# Design review: a helical minibinder against an N-acetyltransferase domain-containing protein

The starting design is an 89-residue minibinder with three helices, modelled against an N-acetyltransferase domain-containing protein. All structures and outcomes here are computed predictions, not measurements.

Target sequence: MIISIESPESPDVLALLAEHLGEMHATSPKESVHALDATALSGVEMTFWTARDAGVLLGCGALKELSSQAAEIKSMRTSAAARNRGVGAAVLQTLLAEAKRRGYQNVFLETGSQEHFAPARRLYQRAGFVDCGPFGDYRTDRHSVFMVRSLADQE

Starting design: SDRGFDGLAAYFASLSDEEFEREGEEWLERFQELFRRIYERALRRMEANPNMTPEEKRRERERYERYFDDFIRRLRRVIEEERRRREGR

Computed backbone of the complex, before any changes:
């Protein structure tokens, strides 16, 4: 399995992201389309990773800069064929290692509150994320859970 | 699974009949429009790339078409399954 920085414009990545956005934003098709249409997640503050095995897409995730001290993890997705193979954890650790290397103090994320997202919430909890309030431009939303992990080391 | 929309399927099942009729069509239209725009941008990029052969361009076009058609087909299946459920009961 190779985890690498990749443009999110390949058709297999776009299909995976579109499926993910539909599940994250099931209450608003317009919002789901807008999130993907933000130039295929290619903003200057964004870095996008894929996990592939022999060219086959297994998962993805992105790191977005919020400030000099904080980043957001976005677009975390594992393909159905890659579930229960540790792909989500491997991508998450890659993003956290990069966030630490860049010197961010805190990493944030937003995920769904519905039972469908319980496996993702457990993954983040095992990685040291704890619940927090909305961050950046987010507002309180009963369908959203916000989480944060501090990267400030004792060393 | 073929039904990679389990969350959306549950959402559709929670809607009134009137809401479902509206939402099902809106989901299809929005994603078809989005994919059309993405595809057109990719075609322009490929056209402008002097380092791609005609065969490479054809293969990449087919990849876009295959993935987008498959996605829309699966979304349409979820919607049709819910419509049949409501009509059968």
């Amino acid at each position: 399995m190779i985890i690498s920085i990749e443009s999110p414009e390949s058709p297999d990545v776009l299909a995976l992201l579109a499926e993910h956005l539909g599940e994250m934003h099931a209450t608003s098709p317009k919002e789901s389309v807008h999130a993907l249409d933000a130039t295929a997640l290619s903003g200057v503050e964004m870095t996008f990773w894929t996990a592939r095995d022999a060219g086959v897409l297994l998962g993805c995730g992105a790191l977005k800069e919020l400030s000099s001290q904080a980043a957001e993890i976005k677009s975390m997705r594992t393909s159905a064929a890659a579930r229960n193979r540790g792909v989500g954890a491997a991508v998450l650790q890659t993003l956290l290692a990069e966030a630490k290397r860049r010197g961010y103090q805190n990493v944030f994320l937003e995920t769904g509150s519905q039972e469908h997202f319980a496996p993702a919430r457990r993954l983040y909890q095992r990685a040291g994320f704890v619940d927090c309030g909305p961050f950046g431009d987010y507002r309180t939303d009963r369908h959203s859970v916000f989480m944060v992990r501090s990267l400030a080391d004792q060393e | 699974s073929d039904r990679g929309f389990d969350g959306l399927a549950a959402y559709f099942a929670s809607l009134s009949d009137e809401e479902f009729e509206r939402e099902g069509e809106e989901w299809l239209e929005r994603f078809q429009e989005l994919f059309r725009r993405i595809y057109e941008r990719a075609l322009r990029r490929m056209e402008a790339n002097p380092n791609m052969t005609p065969e490479e361009k054809r293969r990449e076009r087919e990849r876009y078409e295959r993935y987008f058609d498959d996605f829309i087909r699966r979304l349409r299946r979820v919607i049709e399954e819910e419509r049949r459920r409501r009509e059968g009961r």

The binder sits mainly on the target's N-terminal region, from E9 to D37. Binder helix 2 lays W27, F31, L34, F35 and I38 across a largely nonpolar target surface that includes L14, A18, P29, V33 and L36. Helix 3 sets Y64, Y67, F68 and F71 along the target's helix from P11 to E19. Nearer the binder's N-terminus, F5 meets target E19 and Y11 meets target A26. Binder R37, R45, R63 and R74 form salt bridges with target D37, E9, D12 and E19, respectively.

Each variant is made from the current lead, initially the starting design, and compared with it. All replacements are in the binder.

## F5N

With F5N, predicted binding is weaker. F5 lies in the binder's N-terminal loop and rests against target E19, whereas the asparagine variant cannot be placed reliably on the target. Glutamate has a nonpolar stem beneath its charge, which a phenyl ring probably covers better than a small polar amide does.

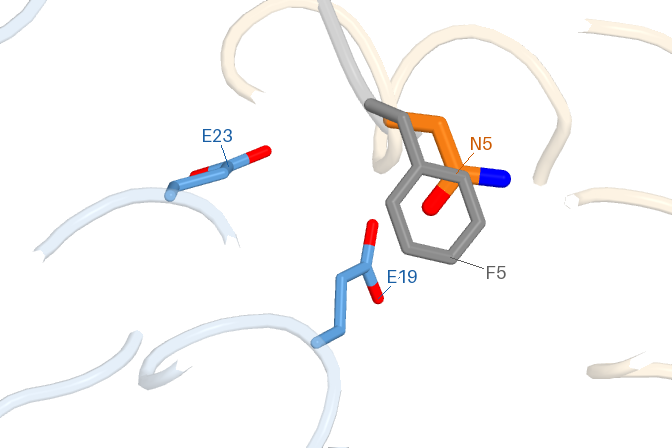
F5N is shown near target E19 and E23, with the variant laid onto the earlier pose, the old side chain gray, the new one orange and target residues blue. Dashes in these pictures mark polar contacts in a single prediction; the description keeps to bonds found in a majority of the models.

## G4Q and R63N

Together, G4Q and R63N score below the current lead. Loop residue G4 only grazes target E19, E23 and R77, while R63 in helix 3 lies against target P11 and pairs with D12. The variant has no dependable binding pose. Asparagine cannot supply the salt bridge, and glutamine may restrict a loop that needs glycine's flexibility, but the effects cannot be separated.

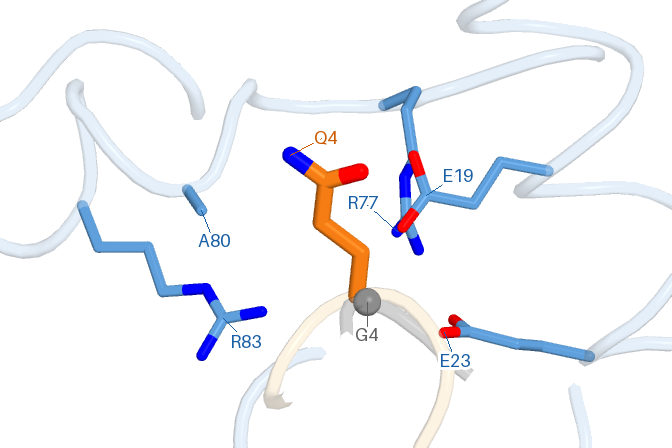
G4Q is overlaid on the earlier pose, near target E19, E23, R77, A80 and R83.

## F71R

F71R is predicted to be damaging. The helix 3 phenylalanine covers target A18 and E19, and with arginine the binder's placement becomes uncertain. Although a positive charge looks like a match for E19, the small nonpolar A18 alongside it probably makes this patch better suited to a ring.

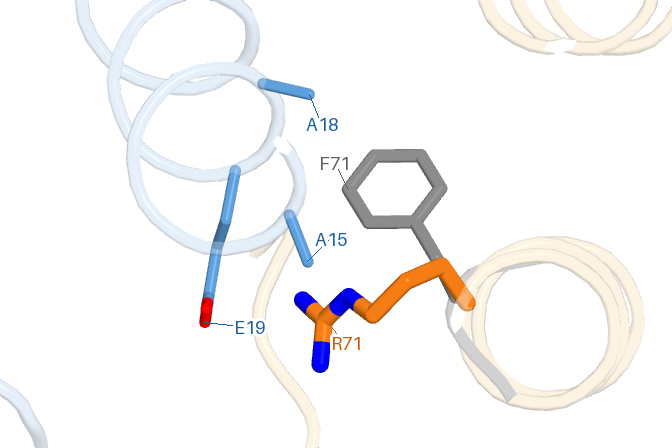
F71R is superimposed on the earlier pose beside target A15, A18 and E19.

## Y67K

The replacement Y67K is expected to hurt. In helix 3, Y67 spreads over target P11, D12 and A15; the lysine variant finds no convincing pose. Lysine could in principle pair with D12, but its narrow, flexible chain is likely a poor cover for the proline and alanine.

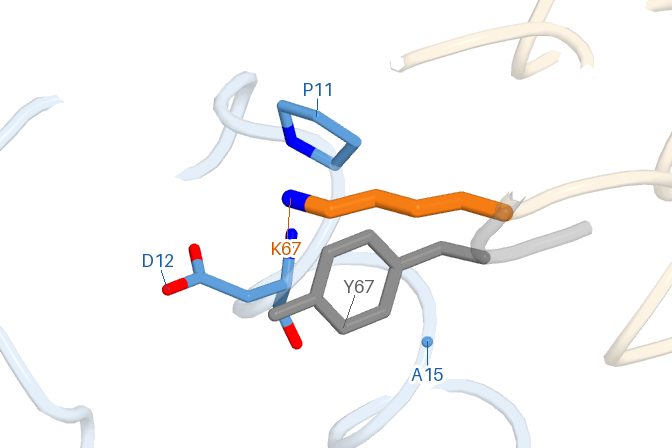
Y67K is laid onto the earlier pose with target P11, D12 and A15.

## Y67W

Y67W also scores below the current lead. Tryptophan keeps an aromatic face where tyrosine meets target P11, D12 and A15, yet no reliable complex emerges. Taken with the lysine result, this suggests that the site depends on tyrosine's particular size and shape.

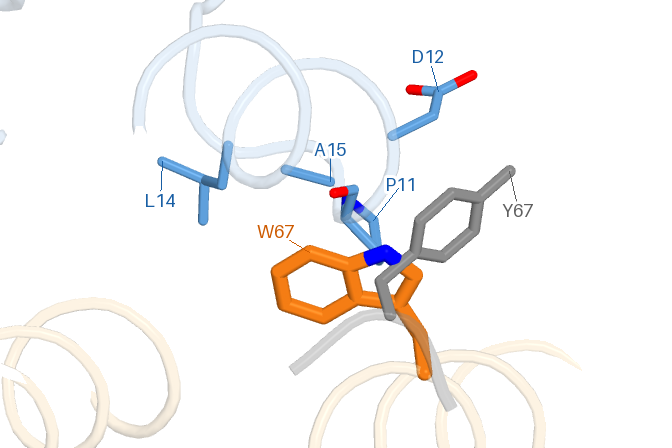
Y67W appears beside target P11, D12, L14 and A15.

## W27Q and R63Y

Predicted binding is weaker when W27Q and R63Y are combined. W27 in helix 2 lies against target G22, P29 and S32, and binder R63 contributes its contact with target P11 and its bridge to D12. The variant's pose is unresolved. Losing the broad indole surface, the charge pair or both could account for this.

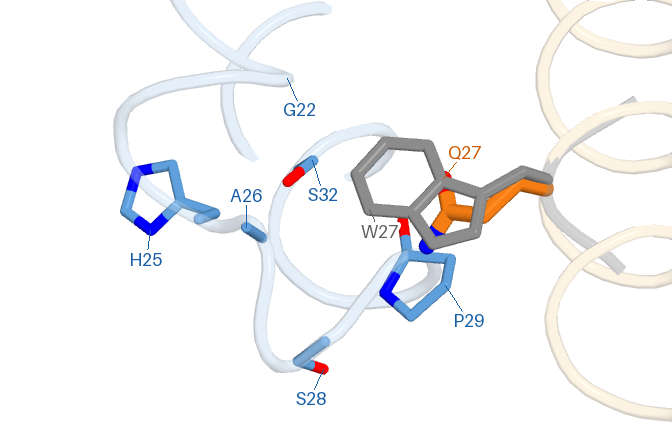
W27Q is overlaid on the earlier pose among target residues including G22, P29 and S32.

## E60F

E60F is expected to hurt binding. E60 in helix 3 only brushes target P11, and phenylalanine there leaves the binder without a trustworthy placement. Aromatic rings often stack well on proline, but no such gain is evident, and the faint original contact does not explain the loss.

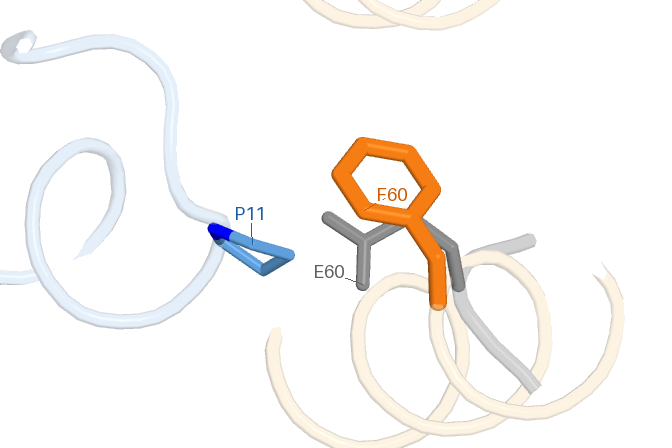
E60F is shown with target P11.

## E60Y

E60Y is likewise predicted to be damaging. Once again, exchanging the glutamate near target P11 for a ring gives an uncertain pose, so the added hydroxyl offers no rescue. Both results might reflect a poor fit for bulky rings, or a role for glutamate in stabilizing the binder's own helix.

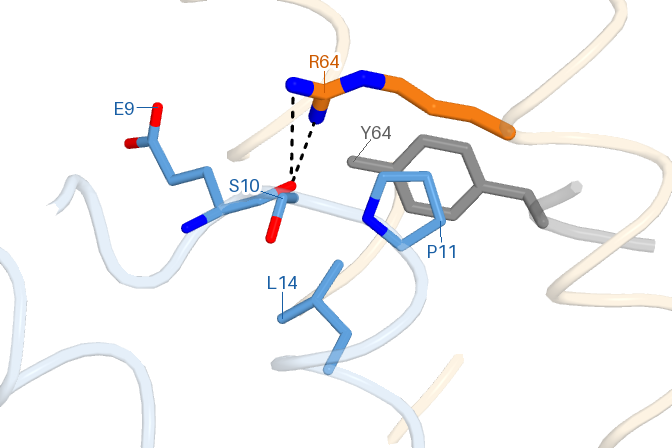
E60Y is drawn near target E9, S10 and P11.

## Y64R

Y64R scores below the current lead. This helix 3 tyrosine hydrogen-bonds to the backbone of target E9 and leans on P11, while the arginine variant has no well-defined pose. Arginine can donate hydrogen bonds too, but probably cannot match a rigid ring that covers the proline while holding its hydroxyl in position.

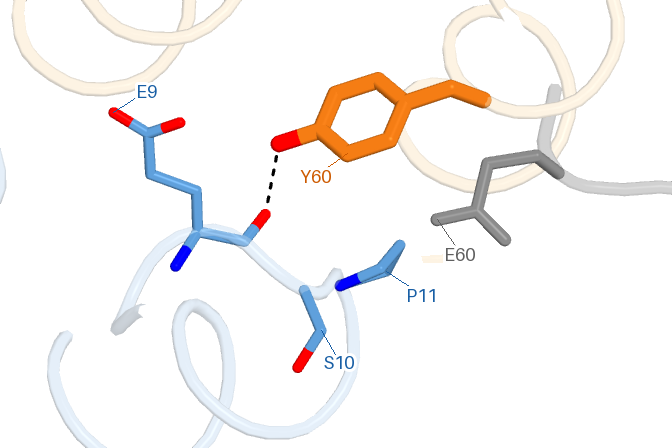
Y64R is shown alongside target E9, S10, P11 and L14.

## E25Q

E25Q is predicted to be tolerated, scoring about level with the current lead. Neither side chain at this helix 2 position makes a lasting target contact, which fits the neutral result. Elsewhere, binder F71 loses its contact with target E19 at no apparent cost. The starting design remains the current lead.

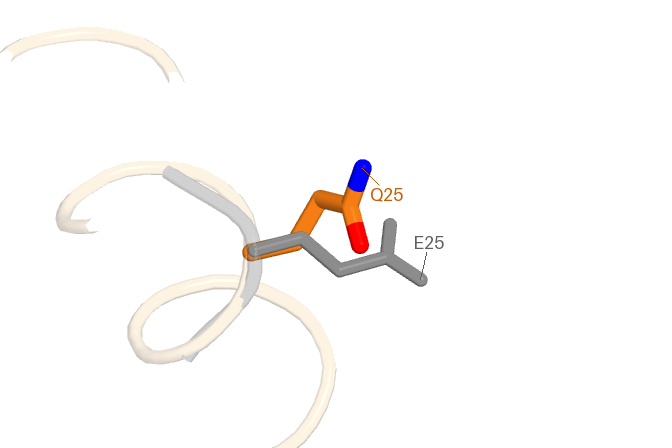
E25Q is shown with the old binder laid onto the new pose and no target residue close enough to draw.

## I38V

With I38V, predicted binding is stronger. Both isoleucine and valine at this helix 2 position contact target L14, and binder R41 now also rests against target L41. Valine keeps the branched, nonpolar character with one carbon fewer, which may let the helix settle more comfortably against the target. I38V is carried forward.

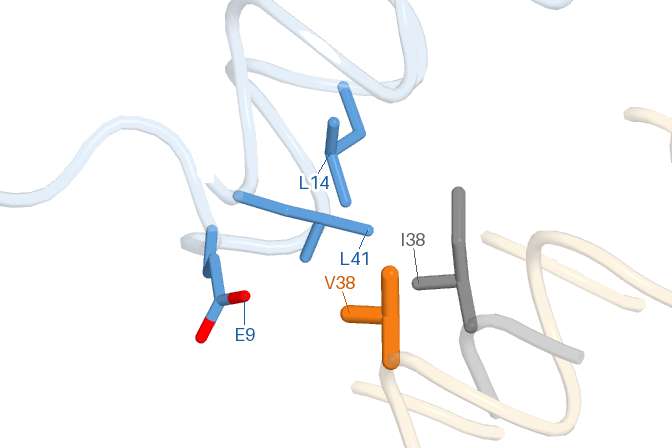
I38V appears with target E9, L14 and L41.

## L8F

L8F scores far above the current lead. Leucine in helix 1 only skims target G22, whereas phenylalanine lies across E19, L21 and G22. Glycine has no side chain and so leaves a shallow opening on a helix, which the flat ring plausibly fills. The gain comes even though binder R63 now sits near the similarly charged target R52. L8F joins I38V in the current lead.

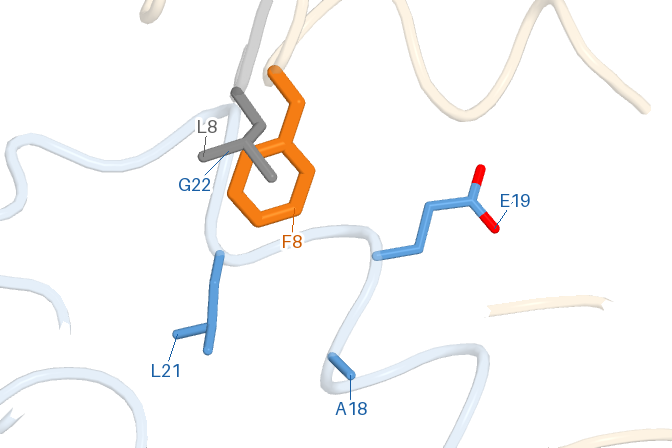
L8F is shown against target A18, E19, L21 and G22.

## R3P and A10R

The pair R3P and A10R is predicted to be advantageous. Neither original residue has a persistent target contact. Afterwards, P3 in the loop lightly touches target A80 and R83, and R10 in helix 1 just reaches target E23 and H116.

Proline may stiffen the loop and removes a positive charge near target R83, while the new arginine may benefit from the acidic target E23. These contacts are too faint to establish a cause, and neither replacement is tested alone. Both are carried forward.

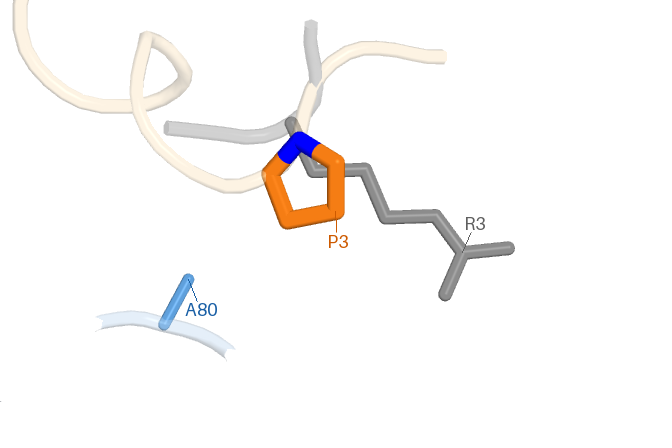
R3P is drawn beside target A80.

## R45K

R45K leaves predicted binding essentially unchanged. Lysine preserves the salt bridge from helix 2 to target E9, suggesting that either long, positive side chain can serve here. The current lead keeps R45.

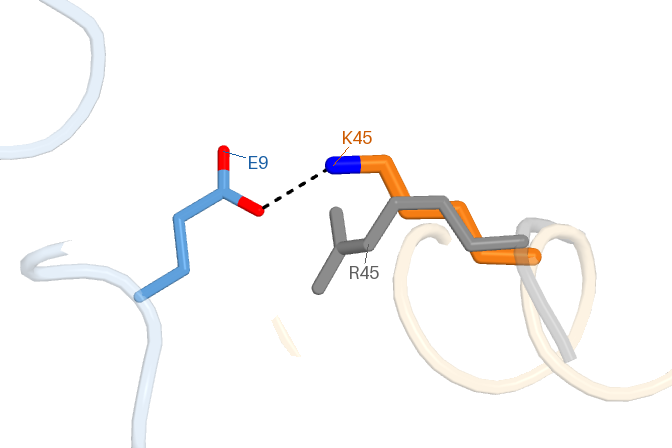
R45K is shown with target E9.

## F8W and W27E

Combining F8W with W27E is expected to hurt. W8 retains the contacts with target E19, L21 and G22 and adds hydrogen bonds to the backbone of A18 and E19. At binder position 27, however, tryptophan covers target L21, P29, S32 and V33, while glutamate scarcely reaches V33. Binder E23 and E26 also lose target P29, and binder R41 loses target L41.

The contacts point to the charged replacement on a mostly nonpolar patch as the likelier cause, though the effect of F8W alone is unknown. Neither is kept.

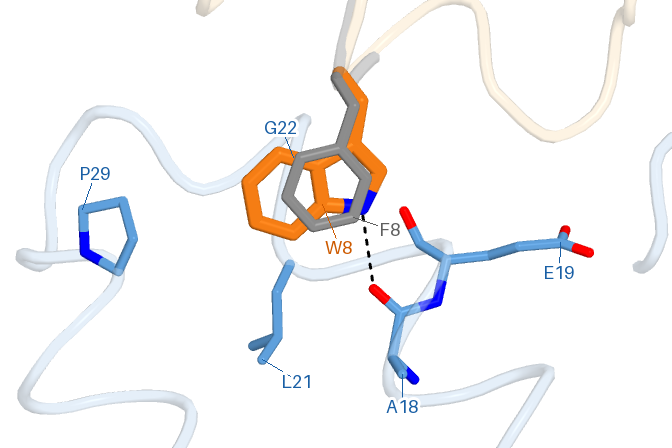
F8W appears among target A18, E19, L21, G22 and P29.

## W27I and R41I

Predicted binding is weaker with W27I and R41I, both in helix 2. I27 contacts target P29 and K30, giving up tryptophan's reach to L21, S32 and V33. I41 lacks arginine's salt bridge to target E9 and makes only glancing contact with target L41.

The surrounding interface rearranges. Binder F8 gains target P29 and binder Y11 gains S28 and P29, while binder E23 and E26 lose P29 and binder F71 loses target A15. Isoleucine seems too short to reproduce either original role, though the share due to each replacement is unclear.

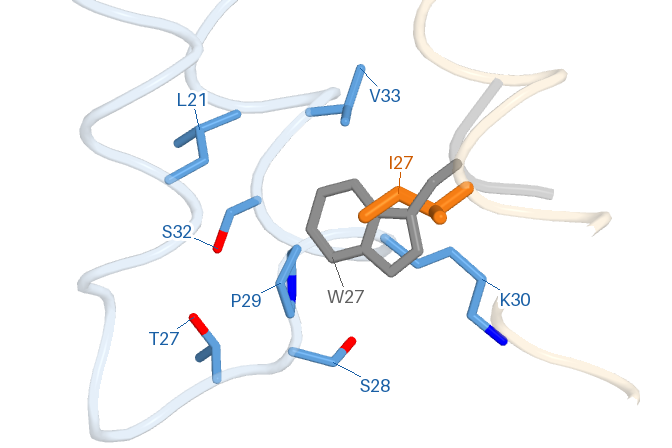
W27I is shown with target residues including L21, P29, K30, S32 and V33.

## Y64V and F68Y

The variant with Y64V and F68Y scores far below the current lead. In helix 3, Y64 bonds to the backbone of target E9 and touches P11, while F68 covers target P11 and L14. No credible pose remains after the replacements. Valine cannot make the side-chain hydrogen bond, and a hydroxyl at position 68 may be awkward in nonpolar surroundings; either or both could be responsible.

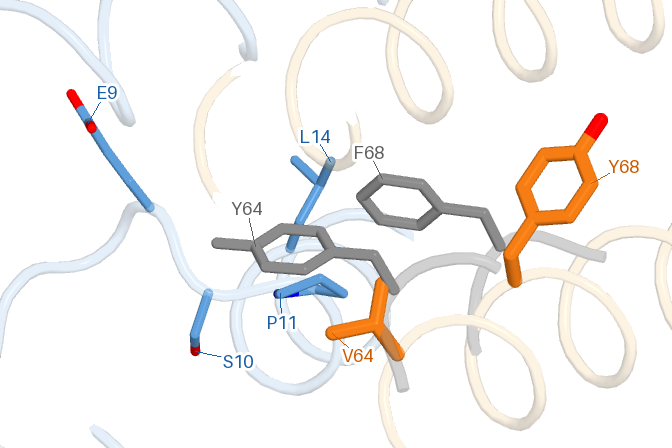
Y64V and F68Y are drawn with target E9, S10, P11 and L14.

## F71M

F71M is predicted to be severely damaging. Methionine meets the same target residues as phenylalanine, A15, A18 and E19, so the local contacts do not explain the size of the loss. Elsewhere, binder Y11 and W27 gain target H25, and binder R74 comes to rest against target E19. Binder F8 loses E19, and binder E23 and E26 lose target P29.

Together with F71R, this suggests that the rigid ring helps seat the binder in a way that a flexible chain, charged or nonpolar, does not. F71 is retained.

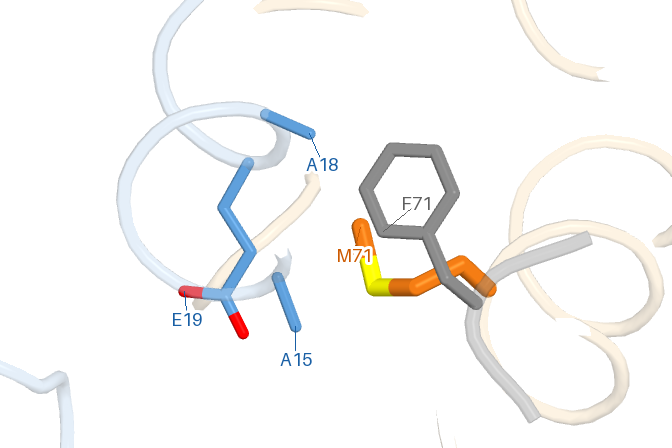
F71M is shown beside target A15, A18 and E19.

## The design with R3P, L8F, A10R and I38V

The best design overall carries R3P, L8F, A10R and I38V. It scores far above the starting design, and its interface is modelled with confidence.

Final design: SDPGFDGFARYFASLSDEEFEREGEEWLERFQELFRRVYERALRRMEANPNMTPEEKRRERERYERYFDDFIRRLRRVIEEERRRREGR

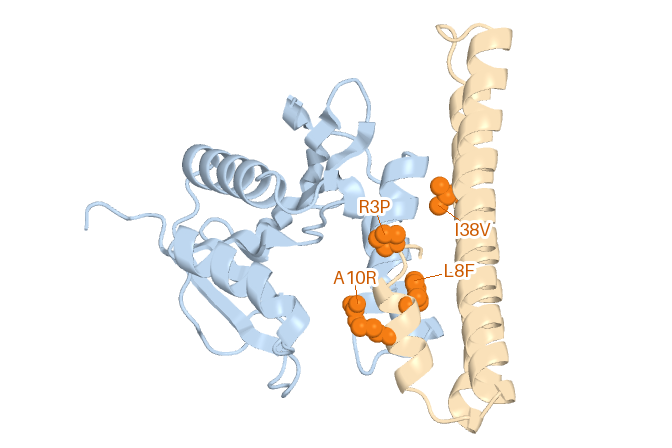
The whole final complex is shown with the target pale blue, the binder pale orange and the side chains changed by R3P, L8F, A10R and I38V as orange spheres.

## What this target wants from a binder

The predictions favor well-fitted aromatic rings along the target's helix from P11 to G22. In the binder, that means phenylalanine at position 8 over target E19, L21 and G22, at position 5 beside E19, and at position 71 over A15, A18 and E19. Around target P11 they favor tyrosine at binder positions 64 and 67, with Y64 also bonding to the target's backbone. Binder W27, spanning target L21, P29, S32 and V33, and binder F68 also look worth keeping, although both are only changed in combination with other replacements.

Beside target L14, the smaller valine is favored over isoleucine at binder position 38. Positive binder side chains at 37, 41, 45, 63 and 74 complement the target's D37, E9, D12 and E19 in the model, and lysine is tolerated at 45. Binder P3 and R10 are favored as a pair, while position 25 accepts glutamine.

The predictions argue against exchanging the interface rings for polar, charged or flexible chains, even beside an acidic target residue. They also disfavor extra bulk in the form of tryptophan at binder position 67, or phenylalanine or tyrosine at 60.